Substitutions in a nanobody against a Leptospira ABM domain-containing protein

The surface covered by the binder, on an ABM domain-containing protein from Leptospira, consisted of a helical stretch bearing both charged and hydrophobic side chains and a neighbouring strand. The binder, a 121-residue nanobody, met the helical part with CDR1, CDR2, the start of CDR3 and some framework residues, and ran the rest of CDR3 along the strand. All structures and binding effects described here were computed, and none is an experimental finding.

Target sequence: MKQVGFFLPNDSIFKNSVPMIVVVSSYKVLEEKIEEFKKASQEMAKESTESEEGVLRLDVLQGDGDPGRFLFMEIYKNETARKQHLESPQFISWRRAVPEWFSQGSTSIQYIPVHIDFK

Starting binder sequence: QVQLVESGGGLVQAGGSLRLSCAASGFTGSINEVHWYRQAPGKEREWVAAIILSSGITHYADSVKGRFTISRDNAKNTVYLQMNSLKPEDTAVYYCNVLGEVSPYRDEDYWGQGTQVTVSS

Predicted complex (target, then binder):
Amino acid sequence: MKQVGFFLPNDSIFKNSVPMIVVVSSYKVLEEKIEEFKKASQEMAKESTESEEGVLRLDVLQGDGDPGRFLFMEIYKNETARKQHLESPQFISWRRAVPEWFSQGSTSIQYIPVHIDFK
Amino acid sequence: QVQLVESGGGLVQAGGSLRLSCAASGFTGSINEVHWYRQAPGKEREWVAAIILSSGITHYADSVKGRFTISRDNAKNTVYLQMNSLKPEDTAVYYCNVLGEVSPYRDEDYWGQGTQVTVSS
């Protein structure tokens, strides 16, 4: 095995690693809209992971004792993939419907992963 | 603090035109999306149109397609809804909803207070 060693101690290797982007989004949904929100979110999540190579994961979680509380765990290949997701037909369809179902404003916070396992 | 102000509503005859504005302030970073909704008396709020600001891609509800055009002015941080060929059925309070960055790596959405559009026969 012969590798031409261009692994420099400078930033060439570490800068060229395009980090995955993790977004944690939180929603509080009106009680009478919980079932609609679940269905719309499941459809959007399924379509996104099936049709967008850059959407590595999109988990929809519901509070176990707070059924109107939802948390999305979103993992994108990179920033470009996240921007493409935000422009996708299924995300736009979801985004047009859900703001009227929120009882509070939504929040999305971006993270850089320290460790992620895909099983 | 984030503020959204809709303006440009008013009373107009059927077949007329109005241009609504959604002016946003207080976002510290990029605005991602602007959506227009409307609510007629006694009815649920319905979606009208959207613009994705990174790409300029626009979407419209079937009931307004071909009559309404959404556009933006990046210099003024303002999104417009040009409404042509107005019908009495377009009578409603029009709201904008803006999704954008409010602090580093944090996005939130906000609603404006609305502007009244009344279309008379």
């Amino acid at each position: 095995m012969k590798q031409v060693g261009f692994f420099l101690p400078n930033d060439s290797i570490f800068k060229n690693s395009v980090p995955m982007i993790v977004v944690v989004s939180s929603y509080k949904v009106l009680e009478e809209k919980i079932e609609e929100f679940k269905k719309a979110s499941q459809e959007m999540a399924k379509e996104s992971t099936e049709s967008e190579e850059g959407v590595l994961r999109l988990d929809v979680l519901q509070g176990d004792g707070d059924p109107g509380r939802f948390l999305f765990m979103e993992i994108y290949k990179n920033e470009t993939a996240r921007k493409q997701h935000l422009e996708s037909p299924q995300f736009i369809s979801w985004r047009r419907a859900v703001p009227e179902w929120f009882s509070q404003g939504s929040t999305s916070i971006q993270y850089i992963p320290v460790h992620i396992d895909f099983k | 603090q984030v503020q959204l102000v809709e303006s440009g509503g008013g009373l107009v005859q059927a077949g007329g035109s109005l241009r609504l504005s959604c002016a946003a302030s207080g976002f510290t970073g990029s605005i991602n999306e602007v959506h227009w909704y409307r609510q007629a008396p006694g009815k649920e709020r319905e979606w009208v149109a959207a613009i994705i600001l990174s790409s300029g891609i626009t979407h419209y509800a079937d009931s307004v397609k071909g009559r309404f055009t959404i556009s933006r002015d990046n210099a003024k941080n303002t999104v417009y809804l040009q409404m042509n060929s107005l019908k009495p059925e377009d009578t409603a309070v029009y709201y904008c909803n803006v999704l954008g960055e409010v602090s580093p790596y944090r996005d939130e959405d906000y609603w404006g207070q609305g502007t009244q559009v009344t279309v008379s026969s």

Residues were numbered sequentially along each chain, not by an antibody scheme. Substitutions are always in the binder, and each variant was compared with the parent, meaning the best design up to that point.

The first variant combined S55N in CDR2 with E108G in CDR3. S55 had only grazed target E87, while E108 had rested against target T107. After these substitutions the binder was predicted to bind tighter, and it became the parent. N55 settled against E87, and G108 kept just a faint contact with target S106. Either the fuller contact or the removal of a long side chain beside the strand could have helped.

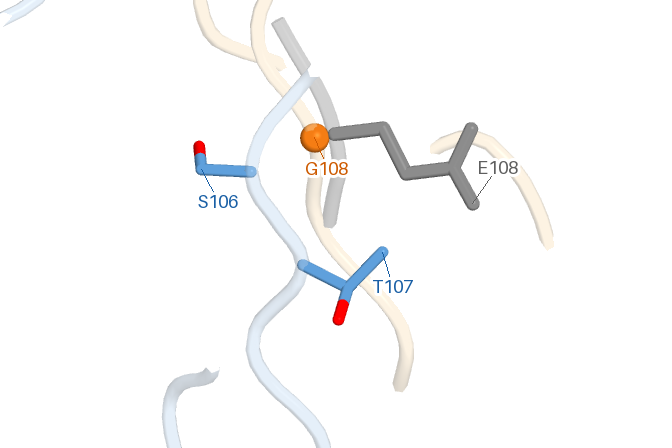
E108G beside target S106 and T107, with the old side chain in gray, the new one in orange and target residues in blue. In every panel, a dashed line is a polar contact in that particular model; the text counts only contacts that most of the models share.

N32D and E33A in CDR1 were made together with I52V in CDR2. N32 had brushed target L86, E33 had touched target F91 and formed a salt bridge with target R95, and I52 had lain against target I92. The set was predicted to render the binder far less potent at binding. No reliable placement on the target was found. Alanine cannot pair with R95, a plausible cause, though the substitutions were not separated.

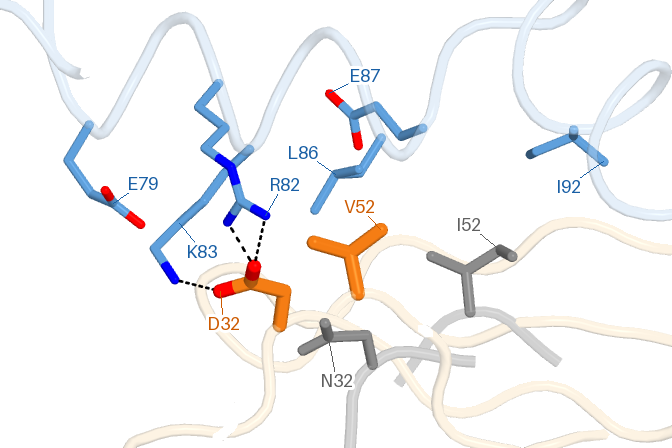
N32D and I52V, with target residues including L86, E87 and I92.

R106W changed a CDR3 arginine that lay against I109 on the target strand. Set against the parent, this variant was a much weaker binder in the prediction. Its position on the target was uncertain. A rigid, bulky indole may not have fitted where the flexible arginine had, or the positive charge may have mattered.

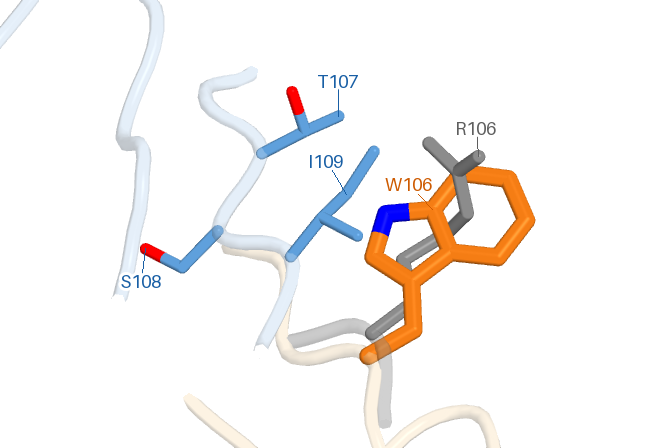
R106W beside target T107, S108 and I109.

L99K replaced a CDR3 leucine that leaned on target R95. With lysine there, the binder was expected to bind far more loosely, and the model could not settle on a complex. The substitution probably traded a useful nonpolar contact for a positive charge next to an arginine.

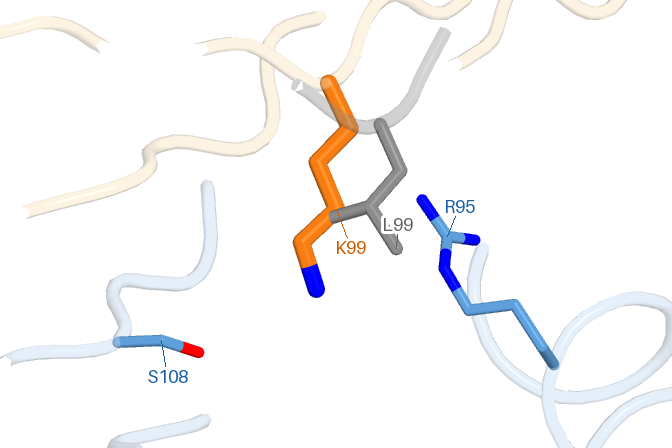
L99K with target R95 and S108.

L99D was then paired with R106N, changing the residues that touched target R95 and I109, respectively. The pair left the binder much less potent in the calculation, with no dependable binding geometry. Both new side chains were short and polar, so either could have removed needed packing.

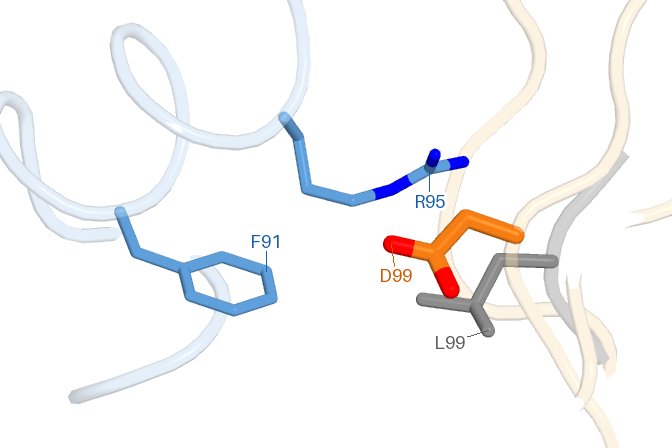
L99D near target F91 and R95, with the variant laid onto the earlier design's pose.

The next variant carried E33L and H35Y in CDR1 and D109E in CDR3. E33 had contacted target F91 and paired with target R95, and H35 had also touched R95. D109 had rested on target F102 and hydrogen-bonded to target S106. This variant was computed to be a weaker binder than the parent. L33 kept F91 but lost the salt bridge, Y35 lay against target R95 and R96 and bonded to the target I92 backbone, and E109 held S106 only backbone to backbone. Binder Y37, H59 and N97 also lost contacts. The new bond from tyrosine apparently did not offset the combined losses.

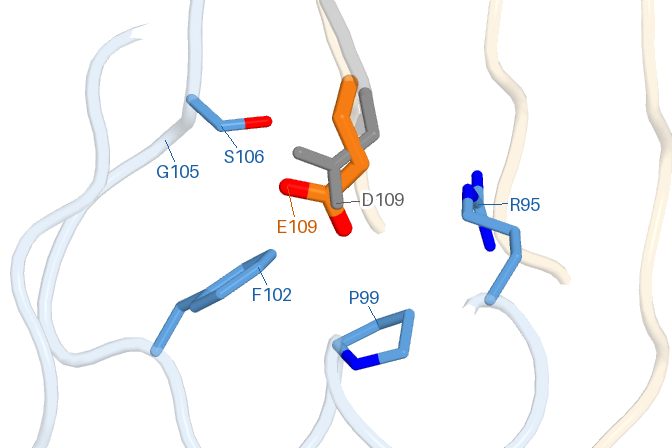
D109E among target R95, P99, F102, G105 and S106.

S54N altered a CDR2 serine that hydrogen-bonded to target E87. After this substitution, predicted binding was looser. N54 still bonded to E87, while binder N97 lost its contact with target P99. The local contacts did not explain the result, although the larger side chain may have shifted the binder.

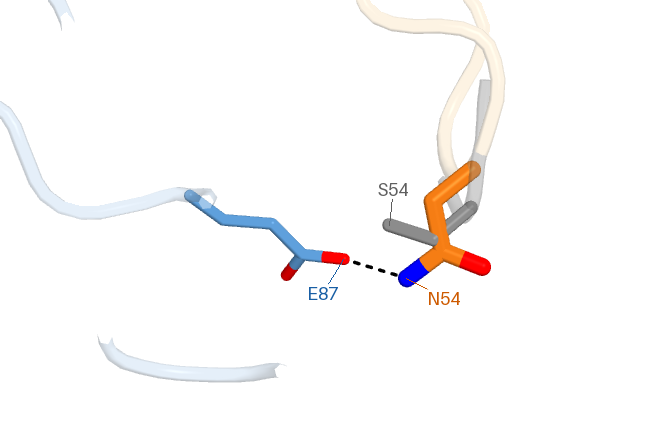
S54N beside target E87.

R106E and D107H were made together in CDR3. R106 had lain against target I109, and D107 had formed a salt bridge with target R82 and a backbone hydrogen bond with target S108. The pair was predicted to make the binder less potent. E106 only skimmed the strand, and H107 kept the backbone bond and touched S108 but lost the salt bridge. Binder E101 paired with R82 instead, while coming close to the like charge of target E79. Binder D109 gained a backbone bond to target S106, but binder Y37, H59 and N97 lost contacts with the helical surface. The interface seemed to have rearranged, with neither substitution singly to blame.

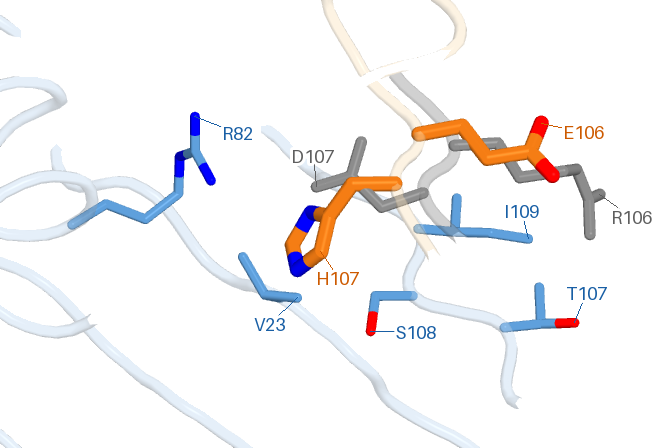
D107H and R106E, with target residues including R82, S108 and I109.

L99D was also tested alone, removing the leucine that touched target R95. Against the parent, the variant was modelled as a far weaker binder and could not be placed with confidence. This substitution was therefore enough to account for the earlier result with R106N. Since both charges had fared badly here, lost hydrophobic packing was a likelier explanation than repulsion alone.

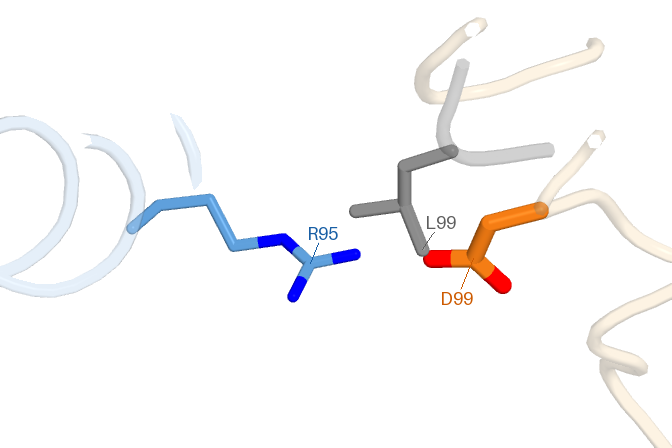
L99D beside target R95.

G108Q put a side chain back on the CDR3 glycine that brushed target S106. The binder was then predicted to bind much more loosely. Q108 lay against target T107 and hydrogen-bonded to it, but binder N97 lost target P99 and binder D109 lost target F102. Glycine may have allowed a loop shape that seated these neighbours, which would have mattered more than an added bond.

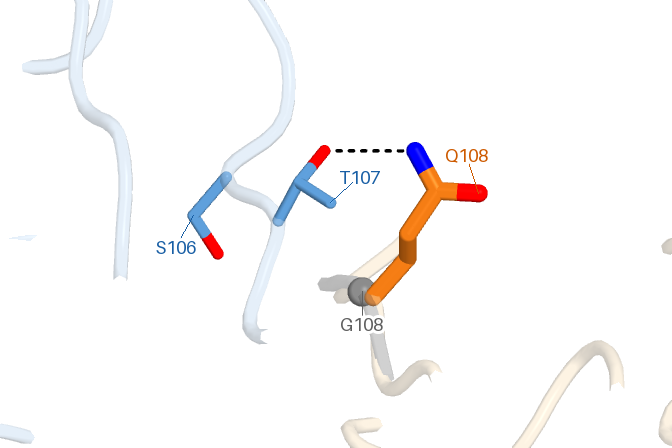
G108Q beside target S106 and T107.

S54G in CDR2 was combined with Y105G and D107S in CDR3. S54 had bonded to target E87, Y105 had lain against target Q110, and D107 had paired with target R82. The latter two also made backbone hydrogen bonds to the strand. Together the substitutions rendered the binder more potent in the prediction, and all were carried forward. Those side-chain interactions largely disappeared, yet G105 and S107 kept their backbone bonds to target Q110 and S108, and binder D109 gained one to target S106. Smaller residues may have eased backbone pairing along the strand, though no single substitution could be credited.

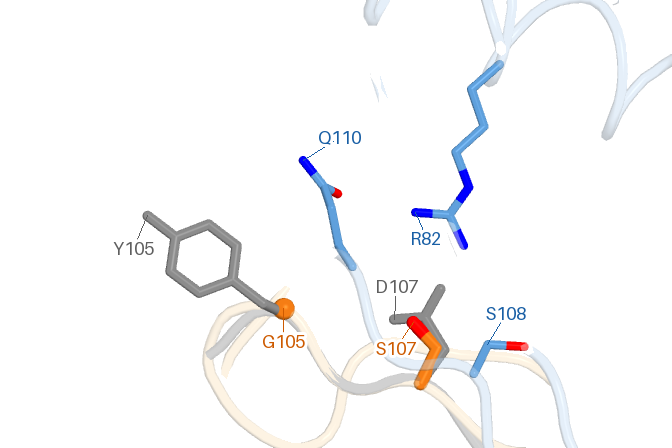
D107S and Y105G with target R82, S108 and Q110.

G54D and L99Q came next. G54 had been in marginal contact with target E87, and L99 now lay against both F91 and R95 of the target. The variant was expected to be a much weaker binder than its parent, and no trustworthy complex emerged. Another polar replacement for the leucine was a likely cause, but an aspartate near E87 could also have been repelled.

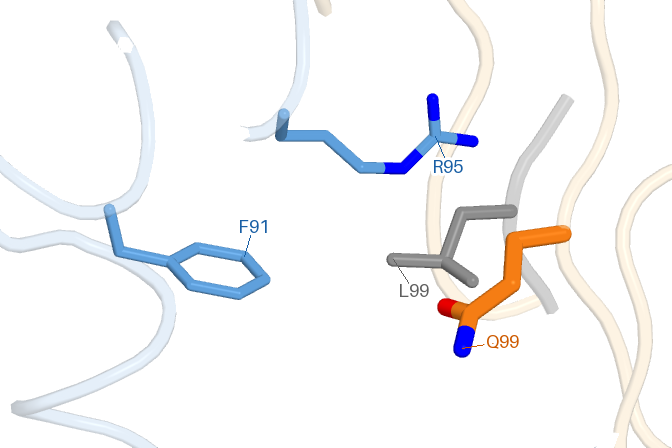
L99Q beside target F91 and R95.

I52V, on its own, shortened the CDR2 residue lying against target E87 and I92. Afterwards the binder was predicted to bind about as before, and the parent was kept. Valine preserved both contacts, and binder E33 gained one with I92. Either branched hydrophobic residue seemed adequate, which pointed toward N32D or E33A as the trouble in the earlier combination, albeit on a different parent.

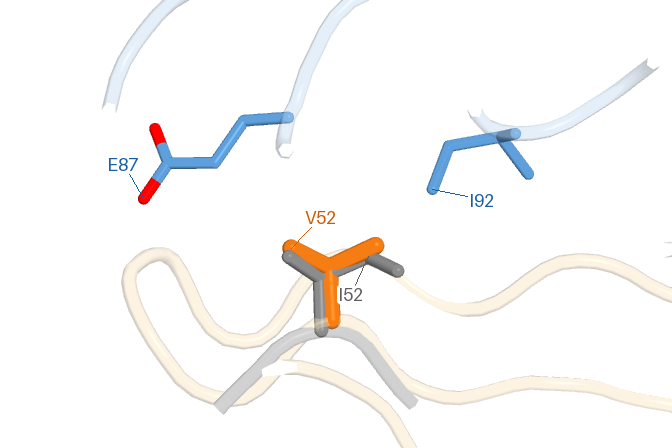
I52V beside target E87 and I92.

H35G, I52K and G105V spanned all three CDRs. H35 had rested against target R95 and R96, I52 against target E87 and I92, and G105 had bonded to the target Q110 backbone. The combination made the binder far less potent by the model's estimate, and its docking was uncertain. Removing the histidine ring, putting a charge against I92 or constraining the loop with valine could each have contributed.

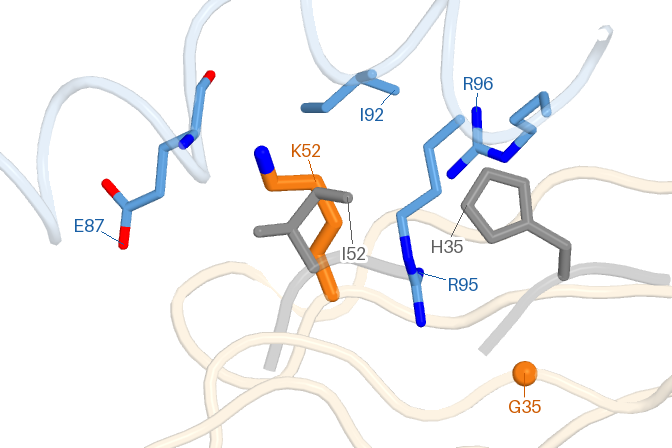
I52K and H35G with target E87, I92, R95 and R96.

D109M replaced the CDR3 aspartate that touched target F102 and hydrogen-bonded to target S106 through both side chain and backbone. This variant was a stronger predicted binder and became the parent. M109 kept the backbone bond and reached target W94 and R95 as well as F102. Elsewhere, binder N32 settled against target L86, binder N97 gained a backbone bond to R95, and binder S107 bonded to target R82. A flexible nonpolar side chain probably suited this aromatic-lined site better than a carboxylate, even at the cost of polar bonds.

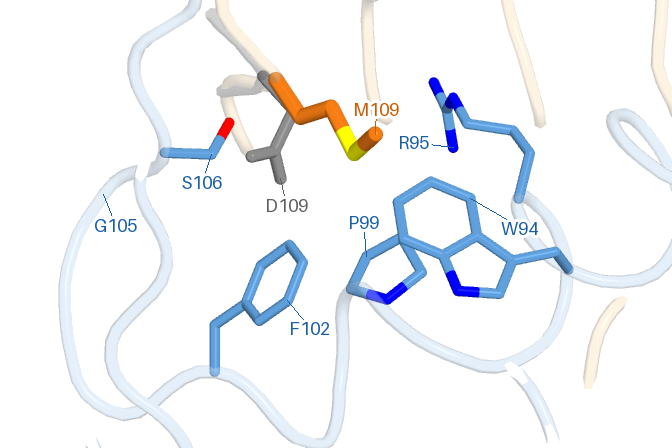
D109M among target W94, R95, P99, F102, G105 and S106.

H59R changed a CDR2 histidine that only grazed target I92. Computed binding stayed about the same, and the substitution was not kept. R59 made no consistent contact with the target, suggesting that this peripheral position contributed little.

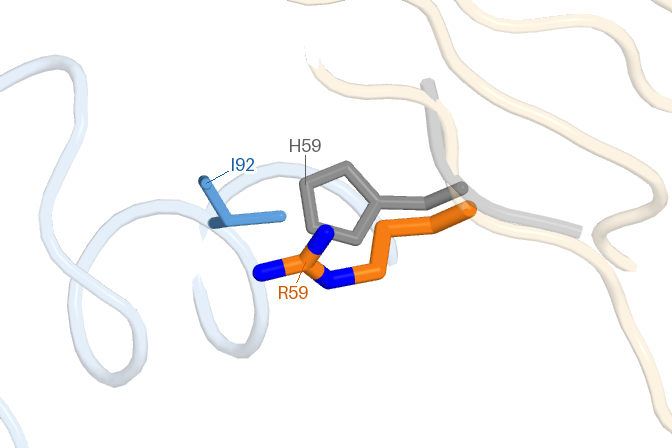
H59R near target I92.

L99F and G105L both enlarged CDR3 residues. L99 had lain against target F91 and R95, and G105 had held target Q110 through the backbone. The pair was predicted to leave the binder less potent than the parent. F99 contacted target L86 instead of the leucine's partners, L105 kept the backbone bond and added packing against Q110, and binder S107 lost its bond to target R82. The phenyl ring may have been too large for the leucine's site, though G105L could have shared the cost.

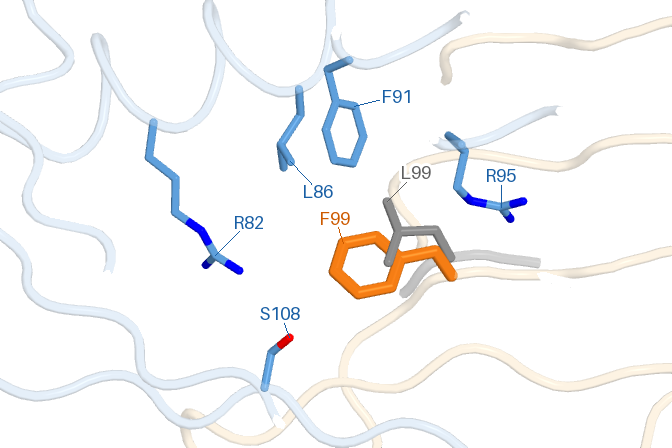
L99F among target R82, L86, F91, R95 and S108.

E33D shortened the CDR1 glutamate that touched target F91 and paired with target R95. Compared with the parent, this variant was modelled as a stronger binder, and it was carried forward. D33 gave up F91 but kept the salt bridge and lay against R95. Binder N32 gained a hydrogen bond to the target L86 backbone, and binder M109 reached target V98. The shorter acid may have let the binder sit closer while preserving the charge pair.

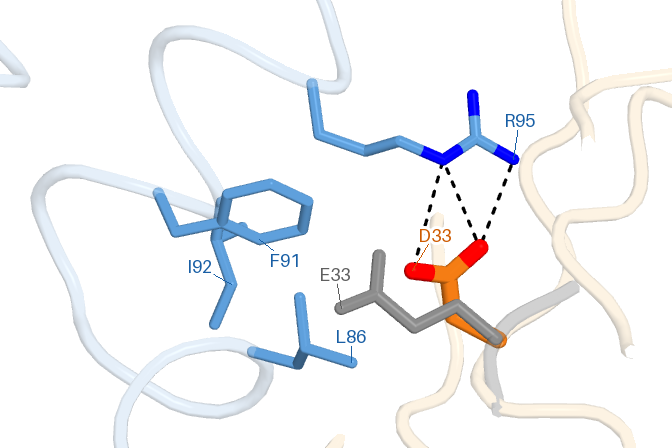
E33D among target L86, F91, I92 and R95.

V98I added a carbon to a binder CDR3 valine that scarcely reached target R95. The binder was expected to bind much as before, so the parent stayed. I98 was equally remote from R95, and the extra bulk apparently found nothing to engage.

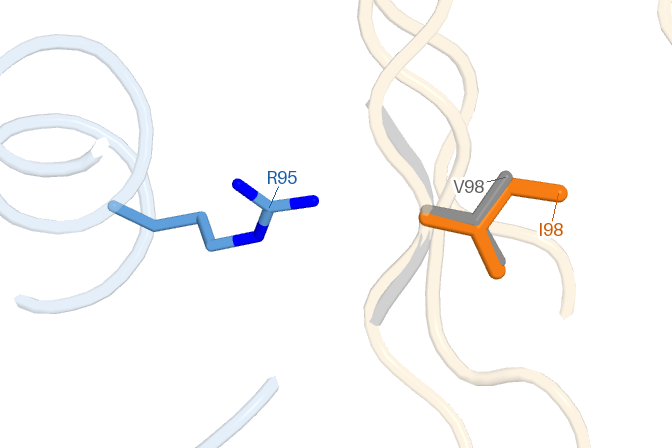
V98I near target R95.

The best design overall carried E33D, S54G, S55N, Y105G, D107S, E108G and D109M. It was predicted to bind far better than the starting nanobody, with a confidently modelled interface.

Final binder sequence: QVQLVESGGGLVQAGGSLRLSCAASGFTGSINDVHWYRQAPGKEREWVAAIILGNGITHYADSVKGRFTISRDNAKNTVYLQMNSLKPEDTAVYYCNVLGEVSPGRSGMYWGQGTQVTVSS

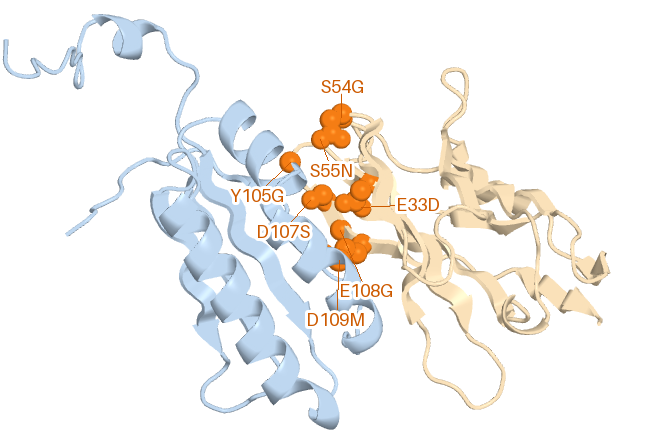
The whole final complex, with the target in pale blue, the binder in pale orange and side chains that differ from the start as orange spheres.

On the helical surface, the predictions favored a binder built around target R95. That meant an acid at binder position 33, with aspartate preferred to glutamate, leucine at 99 against R95 and target F91, and H35 and N97 close by. Methionine at binder 109 suited the site formed by target W94, R95, V98 and F102, and isoleucine or valine at 52 covered target I92. Binder N32 held target L86, while framework Y37, W47 and W111, which were never varied, covered target R96, P99 and E100.

Along the strand, the predictions favored backbone hydrogen bonds from binder 105, 107 and 109 to target Q110, S108 and S106, with arginine retained at binder 106 against target T107 and I109. Glycine was preferred to glutamine at 108, and small residues at 54, 105 and 107 did well as a group. The substitutions to avoid were charged residues at 99, tryptophan at 106, glutamine at 108 and asparagine at 54. Other replacements of L99 and loss of the acid at 33 also fared poorly, although only in combinations. An added hydrogen bond did not by itself improve predicted binding when packing elsewhere was lost.